Interviewer: The target is a bacterial YkgJ family cysteine cluster protein: MKKGIRAEIRRALSLYHRCGPALAADPQVRPRLDQYQEAICQTMALNRQLGISDACARCATTGFGSCCFLGIEHQYDYLFLLINLIFGVELPEEREIPNKCWFVGPQGCKLIARHYYCQRFLCPELKEQLGAAQCRQIREAVEAELYVGWELEQLVRLWLKVRGYNY

The starting nanobody, numbered sequentially along its chain, is: QVQLQESGGGLVQPGGSLRLSCAASGRISGKFSPSWFRQAPGKEREFVAVAFWEDGSTFYADSVQGRFTVSRDDAKNTVYLQMNSLKPEDTAVYYCAILLEDEEGWFFMYWGQGTQVTVSS

Co-folded model of the target and the binder:
């Protein structure tokens, strides 16, 4: 049984307070954080350019947001939330939209670093609207982001473990 | 194309049990995450349970934790929701949903038609 999302948030906040600045400044971690942030920026820019960001924000605020459903937030553990805190995200203290993901708000997802379930979700309507070439373009950006994110996650887990942060 | 059909709903007394089934037609690999949602009259559809295929982890809404169990039978392309210790507040239309990954690696959510569960004394 996994802990609730509030518990994961509290754990991430505790770790951030104890070691967030040191982790973010570490000479071995810093370059991977920068690479990941750059990859995220490129994906976000492309999403805006292709109209995906606006479409997803509208979907999240209507009654049927297929990828931002209640419960998907359980894919986010304390580590992924810690990375978001390092990137400057303010984690919400309460659910903003009833019966939707903890992290979705009126303008879309509040997280900067997102789980691959969220990144690889492209609703059929958007897929049809974009066409094959544009879907391929965004998929390549998503895959590049996910690879760098995975490498960073492994590095952060090791960094915490070696320093005895209960890992 | 995946089509989902729920069954097993009905009228049950408080404290009783029901097992919902969701039969999937069409092509399904072993890479699907079965989930259940419900919608009571006048309320929005709410999450009940999910089982993620990749790590086998399960999550349940607080209101059903410890009473409901989600599972799947890959040989039969069938998703189950075992509901025990049922309460009147569990009365709703229950929907099966499956998060699938297509050959290009995009996730889609497919929804069933729903089955009515009524818990009444």
């Amino acid at each position: 049984m996994k802990k609730g999302i509030r518990a994961e948030i509290r754990r991430a906040l505790s770790l951030y307070h104890r070691c967030g600045p040191a982790l973010a400044a570490d000479p071995q971690v810093r370059p991977r954080l920068d690479q990941y942030q750059e990859a995220i920026c490129q994906t976000m820019a492309l999403n805006r350019q292709l109209g995906i960001s606006d479409a997803c924000a509208r979907c999240a605020t209507t009654g049927f947001g297929s990828c931002c459903f209640l419960g998907i937030e359980h894919q986010y553990d304390y580590l992924f939330l810690l990375i978001n805190l390092i990137f400057g995200v303010e984690l919400p203290e309460e659910r903003e939209i009833p019966n939707k993901c903890w992290f979705v708000g009126p303008q879309g997802c509040k997280l900067i670093a997102r789980h691959y379930y969220c990144q690889r979700f492209l609703c059929p309507e958007l897929k049809e609207q974009l066409g094959a070439a544009q879907c391929r373009q965004i998929r390549e950006a998503v895959e590049a982001e996910l690879y760098v994110g995975w490498e960073l996650e492994q590095l952060v887990r090791l960094w915490l473990k070696v320093r005895g942060y209960n890992y | 194309q995946v089509q989902l059909q729920e069954s097993g709903g009905g009228l049950v007394q408080p404290g009783g049990s029901l097992r919902l089934s969701c039969a999937a037609s069409g092509r399904i690999s072993g890479k699907f995450s079965p989930s259940w949602f419900r919608q009571a009259p006048g309320k929005e559809r709410e999450f009940v349970a999910v089982a993620f295929w990749e790590d086998g982890s399960t999550f349940y809404a607080d209101s059903v934790q410890g009473r409901f169990t989600v599972s799947r039978d890959d040989a039969k392309n069938t998703v189950y929701l075992q509901m025990n210790s049922l309460k009147p507040e569990d009365t709703a239309v229950y929907y099966c949903a499956i998060l699938l990954e297509d050959e290009e690696g995009w996730f889609f959510m497919y929804w069933g038609q729903g089955t009515q569960v009524t818990v009444s004394s």

Designer: Every structure and outcome here is a computed prediction, not a laboratory measurement.

Interviewer: What do the binder swaps Leu99Ala and Glu104Trp, both in CDR3, do?

Designer: Predicted affinity is about the same, so the starting design stays. Ala99 keeps the target's Phe121 but no longer reaches its Tyr117. Trp104 gives up a salt bridge to target Lys127 and a backbone hydrogen bond to Arg139. Small packing gains elsewhere may offset these losses.

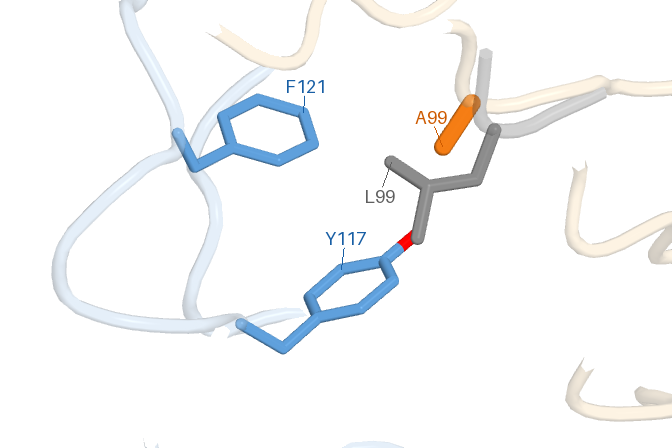
Leu99Ala beside target Tyr117 and Phe121, with the old side chain gray, the new one orange and target residues blue. Throughout, dashed lines are the polar contacts of just the one model drawn; some don't hold up in repeat predictions, and the text doesn't count them.

Interviewer: What about Phe59Ser in CDR2 with Trp106Gly in CDR3?

Designer: This variant comes out behind in the prediction. Phe59 lies against the target's Lys2 and His74, and Trp106 against its Arg120, Leu122, Ile138 and Arg139. The variant cannot be placed reliably, but removing two aromatic side chains probably leaves both patches uncovered.

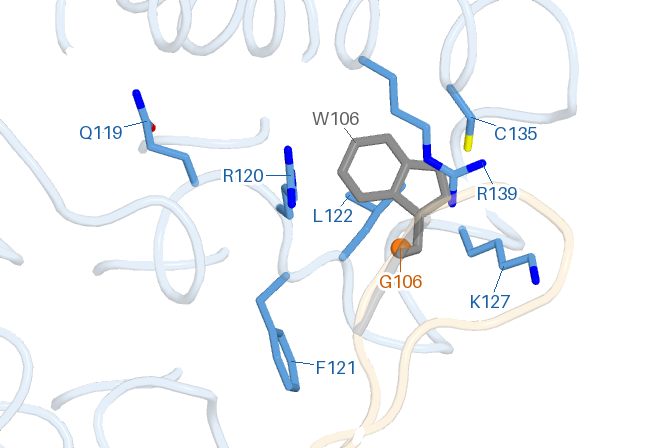
Trp106Gly among target Arg120, Leu122, Lys127 and Arg139.

Interviewer: And Trp106Phe with Phe108Tyr?

Designer: The pair is predicted to stabilize the complex and becomes the best design so far. The smaller Phe106 keeps target Leu122 and Arg139 and picks up Lys127 and Cys135. Tyr108 extends its contact from target Pro124 to Phe121 and Cys123 as well. Both rings may fit more snugly, though neither can take the credit alone.

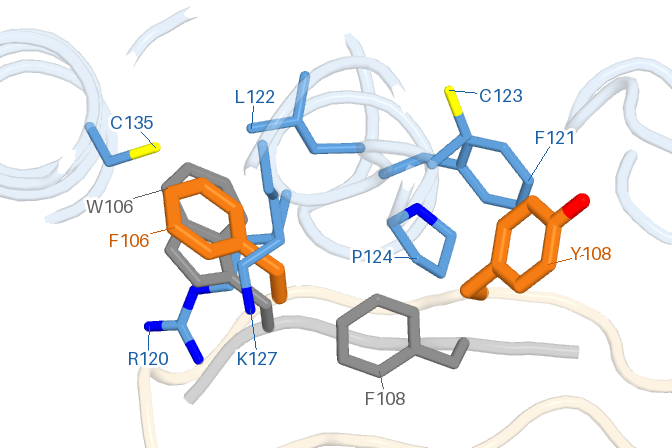
Trp106Phe and Phe108Tyr with target Phe121, Leu122, Pro124 and Cys135.

Interviewer: From there, how do Ser57Tyr and Gly105Glu fare?

Designer: Predicted affinity is lower. Tyr57 in CDR2 finds the target's His74, but Glu105 in CDR3 brings a negative charge close to its Glu143, and the binder's Glu104 loses its backbone bond to target Arg139. Repulsion between the acids is a plausible cause.

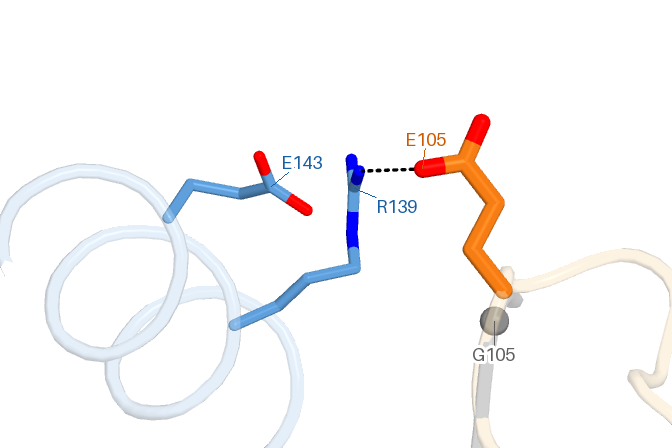
Gly105Glu near target Arg139 and Glu143.

Interviewer: What happens with Phe106Tyr and Phe107Arg?

Designer: They are predicted to destabilize the complex, and the variant's position is uncertain. Before the swap, Phe107 nestles among the target's Tyr116, Tyr117, Arg120 and Phe121, its backbone bonded to those of Arg120 and Leu122. Arginine would put a positive charge in that largely aromatic site, beside another arginine. The new hydroxyl at 106 may also cost something.

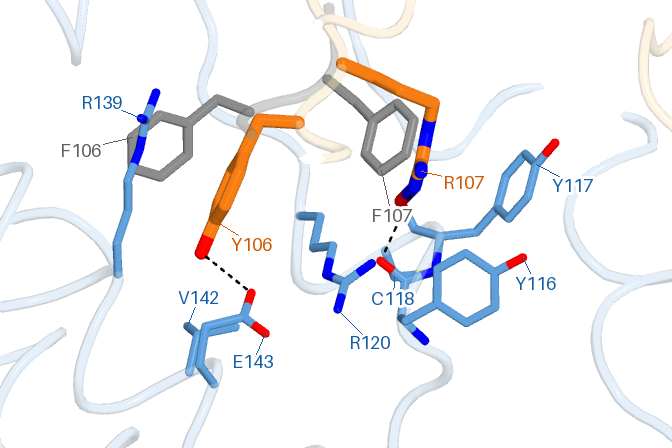
Phe107Arg and Phe106Tyr with target Tyr116, Tyr117, Arg120 and Arg139.

Interviewer: How about Phe52Gly with Tyr108Arg?

Designer: The prediction puts this variant behind. Phe52 in CDR2 covers target Ile72, Gln75 and Tyr117, whereas glycine makes no lasting contact. Arg108 trades the tyrosine's packing for a positive charge near target Lys127. Lost surface and repulsion probably both contribute.

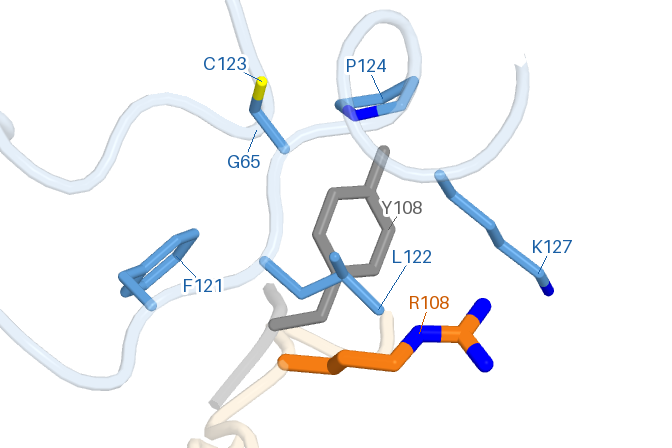
Tyr108Arg near target Phe121, Pro124 and Lys127.

Interviewer: And Phe59Leu with Glu104Asp?

Designer: Predicted affinity drops. Leu59 holds target His74 but lets go of Lys2, and the binder's Phe52 comes away from target Ile72 and Tyr117. Asp104 keeps the glutamate's salt bridge and backbone bond while adding packing against target Lys127, so the loosened CDR2 looks the likelier cause.

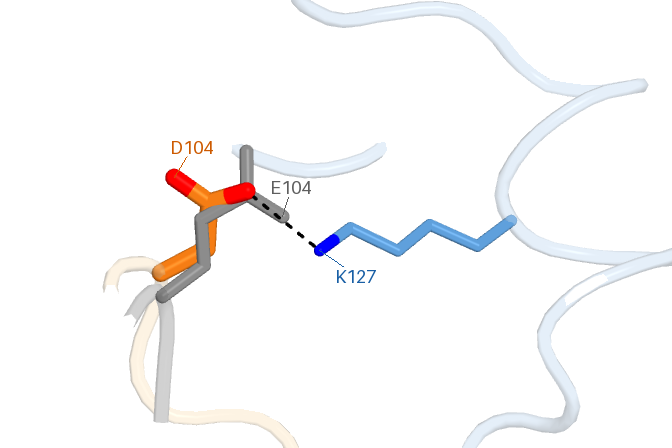
Glu104Asp beside target Lys127.

Interviewer: What do Phe106Gly and Tyr108Phe give?

Designer: Much lower predicted affinity, with no dependable model of the complex. Glycine removes the ring lying among target Leu122, Lys127, Cys135 and Arg139, and may make the loop floppier. That is a bigger chemical change than losing the hydroxyl at 108, although the two are not separated here.

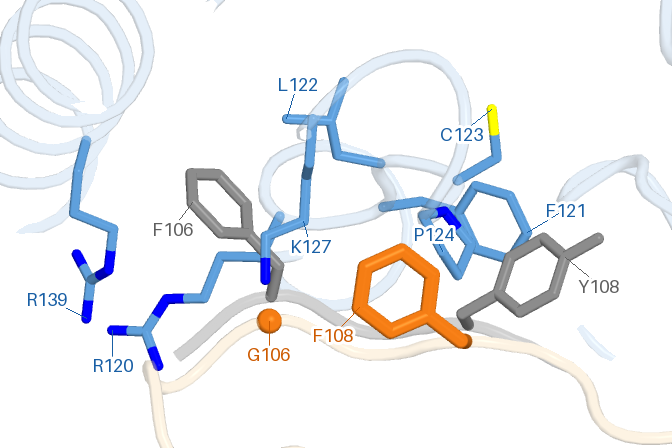
Tyr108Phe and Phe106Gly, laid onto the earlier design's pose, with target Leu122, Pro124, Lys127 and Arg139.

Interviewer: What about Thr58Gln with Glu104Asp?

Designer: This variant comes out ahead in the prediction, and both swaps carry forward. Thr58 in CDR2 has no stable contact, while Gln58 makes a backbone hydrogen bond to target Lys2. The shorter Asp104 again rests against target Lys127 and keeps the salt bridge, and the binder's framework Arg45 gains a backbone bond to target Asn99. Since Asp104 also appears in a variant that falls behind, its partner swap seems to matter.

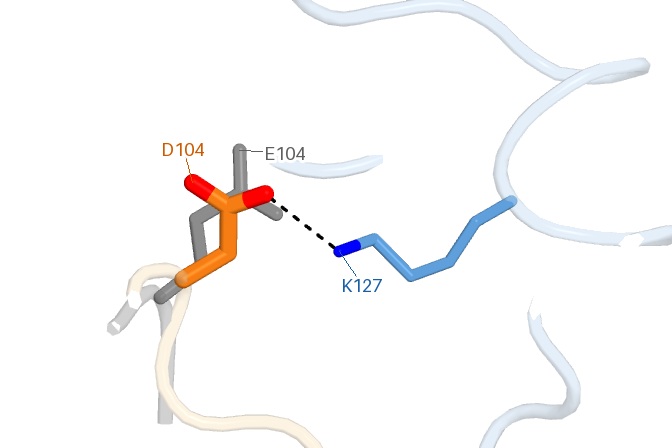
Glu104Asp with the target's Lys127.

Interviewer: How do Phe59Leu and Met109Leu do on that background?

Designer: They are predicted to destabilize the complex. Leu59 now keeps neither Lys2 nor His74 of the target. In CDR3, Leu109 touches target Phe69 but loses Phe121, as does the binder's Tyr108. Every variant replacing Phe59 has fallen behind, which suggests its broad ring is useful.

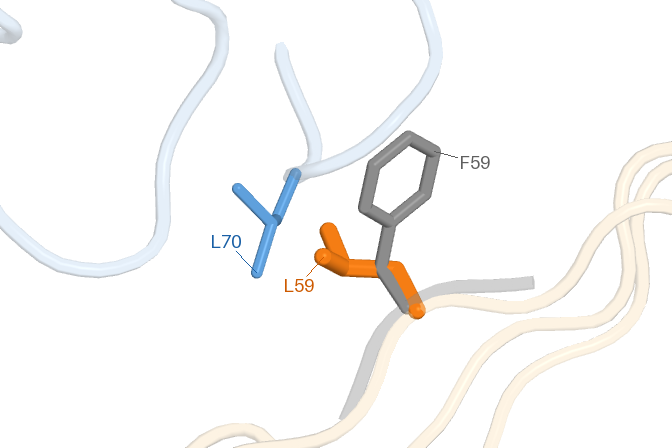
Phe59Leu near target Leu70, with the old binder laid onto the new pose.

Interviewer: And Phe52Trp with Glu54Val, both in CDR2?

Designer: Predicted affinity is lower. Trp52 keeps the phenylalanine's contacts and adds target Phe69. Valine, however, cannot make the side-chain hydrogen bond that Glu54 offers target Tyr116, and only grazes that ring. The binder's Glu44 and Arg45 also lose their bonds to target Asn99. These polar losses may outweigh the added packing.

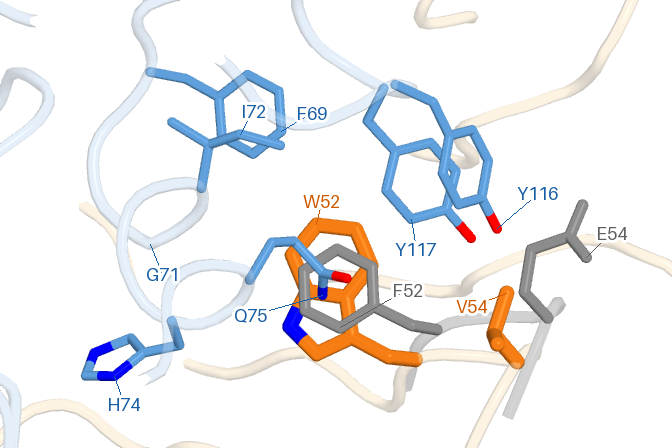
Phe52Trp and Glu54Val with target Phe69, Ile72, Gln75, Tyr116 and Tyr117.

Interviewer: What of Tyr108Phe with Met109Leu?

Designer: The variant comes out behind in the prediction. Phe108 still meets target Phe121, Cys123 and Pro124, and Leu109 still meets its Phe69 and Phe121. The contacts don't explain this result.

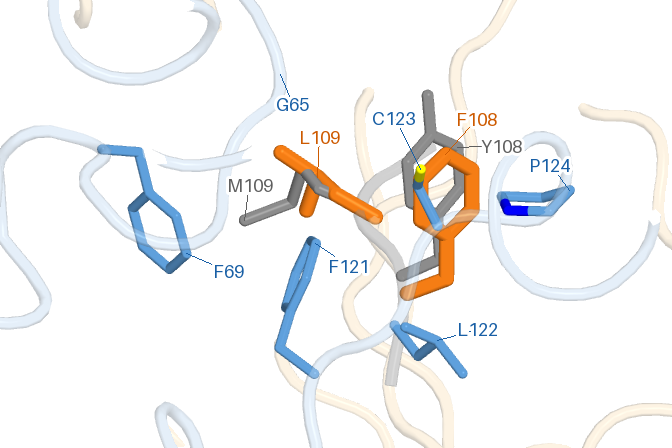
Tyr108Phe and Met109Leu with target Phe69, Phe121, Cys123 and Pro124.

Interviewer: Suppose Lys31Gly, Gln58Thr, Tyr108Phe and Met109Gln go in together?

Designer: Predicted affinity is far lower, and no trustworthy arrangement emerges. Lys31 in CDR1 has no firm contact to lose, but reverting Gln58 risks the bond to target Lys2. Gln109 would put a polar amide where methionine lies against target Phe69 and Phe121. That seems a poor match, but no single swap can be blamed.

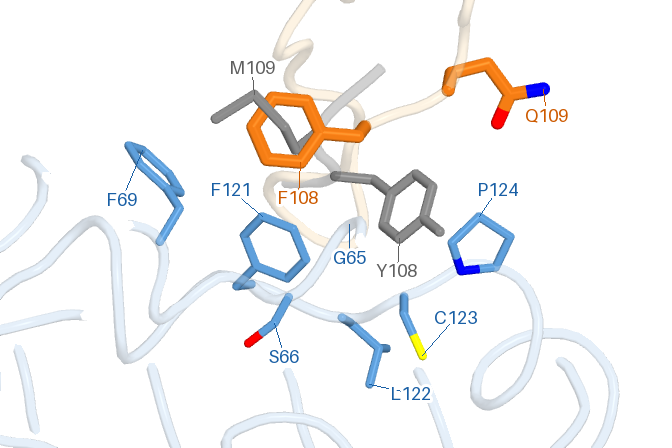
Tyr108Phe and Met109Gln with target Phe69, Phe121 and Pro124.

Interviewer: What about Phe32Ala in CDR1 with Phe52Trp?

Designer: Predicted affinity is higher, making this the best design so far. Trp52 spans target Phe69, Ile72, Gln75 and Tyr117 and hydrogen-bonds to His74, which a phenylalanine ring cannot do. The binder's Trp53 gains a bond to target Tyr117, and its framework Phe37 and Phe47 close onto target Phe69, although the bonds to Asn99 go. Position 32 has no consistent contact before or after. Alanine may make room for its neighbours, or keeping Glu54 may be what separates this from the earlier Trp52 variant.

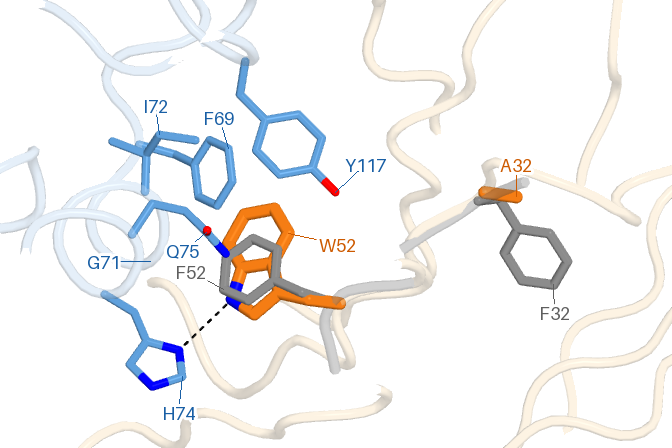
Phe52Trp and Phe32Ala with target Phe69, Ile72, His74, Gln75 and Tyr117.

Interviewer: With those kept, what do Glu54Val and Met109Leu do?

Designer: Together they are predicted to destabilize the complex. Val54 again forfeits the hydrogen bond and packing with target Tyr116, and Trp52 loses its bond to target His74. Leu109 reaches target Phe121 as well as Phe69, where methionine now touches only Phe69, but that apparently does not compensate.

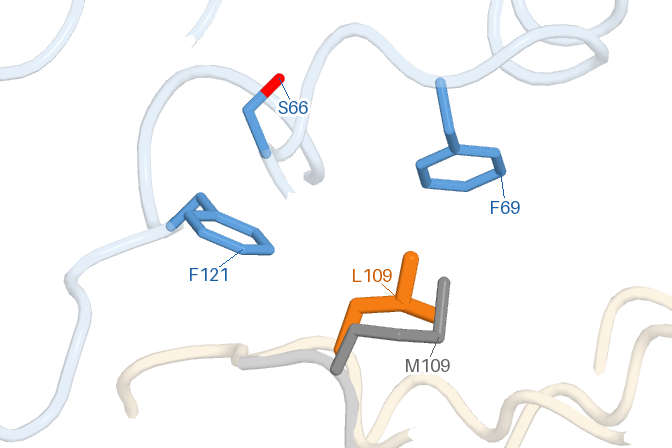
Met109Leu beside target Ser66, Phe69 and Phe121.

Interviewer: And Pro34Ala, Glu54Val, Gly105Trp and Met109Leu?

Designer: This variant comes out ahead in the prediction, and all four swaps are kept. Val54 and Leu109 behave as they just did, so the gain appears to come from adding the other two. Gly105 offers only backbone bonds, to target Arg120 and Arg139. Trp105 keeps the first and lays its large ring across target Arg120, Arg139, Val142 and Glu143, whose carbon segments offer packing surface even where the tips are charged. That is the likeliest explanation, though Ala34 in CDR1 could help indirectly without touching the target.

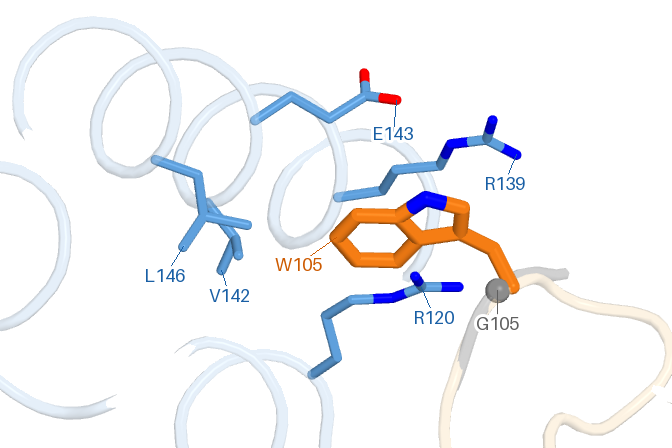
Gly105Trp with target Arg120, Arg139, Val142, Glu143 and Leu146.

Interviewer: How do Glu101Leu, Asp102Ser, Trp105Asp and Phe107Ile fare?

Designer: They are predicted to destabilize the complex greatly. Leu101 and Ser102 abandon the salt bridges to target Arg120 and Lys127. Asp105 keeps its backbone bond, but its packing shrinks to target Arg139 alone. Ile107 preserves the backbone pairing and the packing, so the lost salt bridges and tryptophan surface are the stronger suspects.

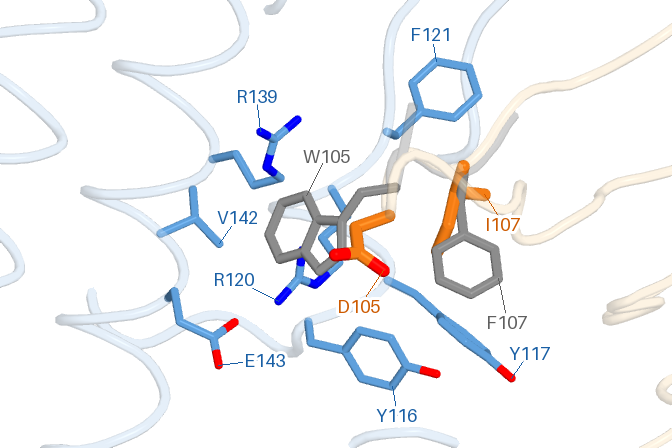
Phe107Ile and Trp105Asp with target Tyr117, Arg120, Phe121, Arg139 and Glu143.

Interviewer: Which design is best overall?

Designer: The one carrying Phe32Ala, Pro34Ala, Phe52Trp, Glu54Val, Thr58Gln, Glu104Asp, Gly105Trp, Trp106Phe, Phe108Tyr and Met109Leu. It comes out far ahead of the start in the prediction, with a confidently modelled interface.

Its sequence is: QVQLQESGGGLVQPGGSLRLSCAASGRISGKASASWFRQAPGKEREFVAVAWWVDGSQFYADSVQGRFTVSRDDAKNTVYLQMNSLKPEDTAVYYCAILLEDEDWFFYLYWGQGTQVTVSS

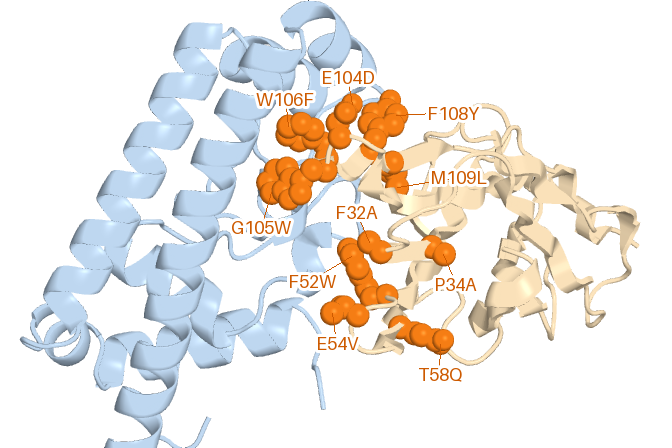
The whole final complex, with the target pale blue, the binder pale orange and side chains that differ from the start as orange spheres.

Interviewer: So what does this target want from a binder?

Designer: The predictions favor a CDR3 with an acidic stretch followed by an aromatic one. Glu101 pairs with target Arg120, and Asp102 and Asp104 with target Lys127. Trp105 covers the target helix around Arg139 and Val142, Phe106 sits by its Leu122 and Cys135, and Tyr108 by its Phe121 and Pro124. Phe107 rests on target Tyr117 while pairing backbones with Arg120 and Leu122. Position 109 seems to suit a nonpolar side chain against target Phe69 and Phe121, with no clear advantage for leucine over methionine.

In CDR2, they favor a large ring at 52 against target Ile72, Gln75 and Tyr117, and Phe59 against target Lys2 and His74, with Asp55 pairing with that lysine. Val54 is carried along without evidence that it helps. The framework's Phe37 and Phe47 cover target Leu70.

The predictions argue against glycine at binder positions 52 or 106, smaller side chains at 59, acids at 105, arginine at 107 or 108, glutamine at 109, and removing the acids at 101 and 102. Because the swaps come in groups, each of these preferences is an inference.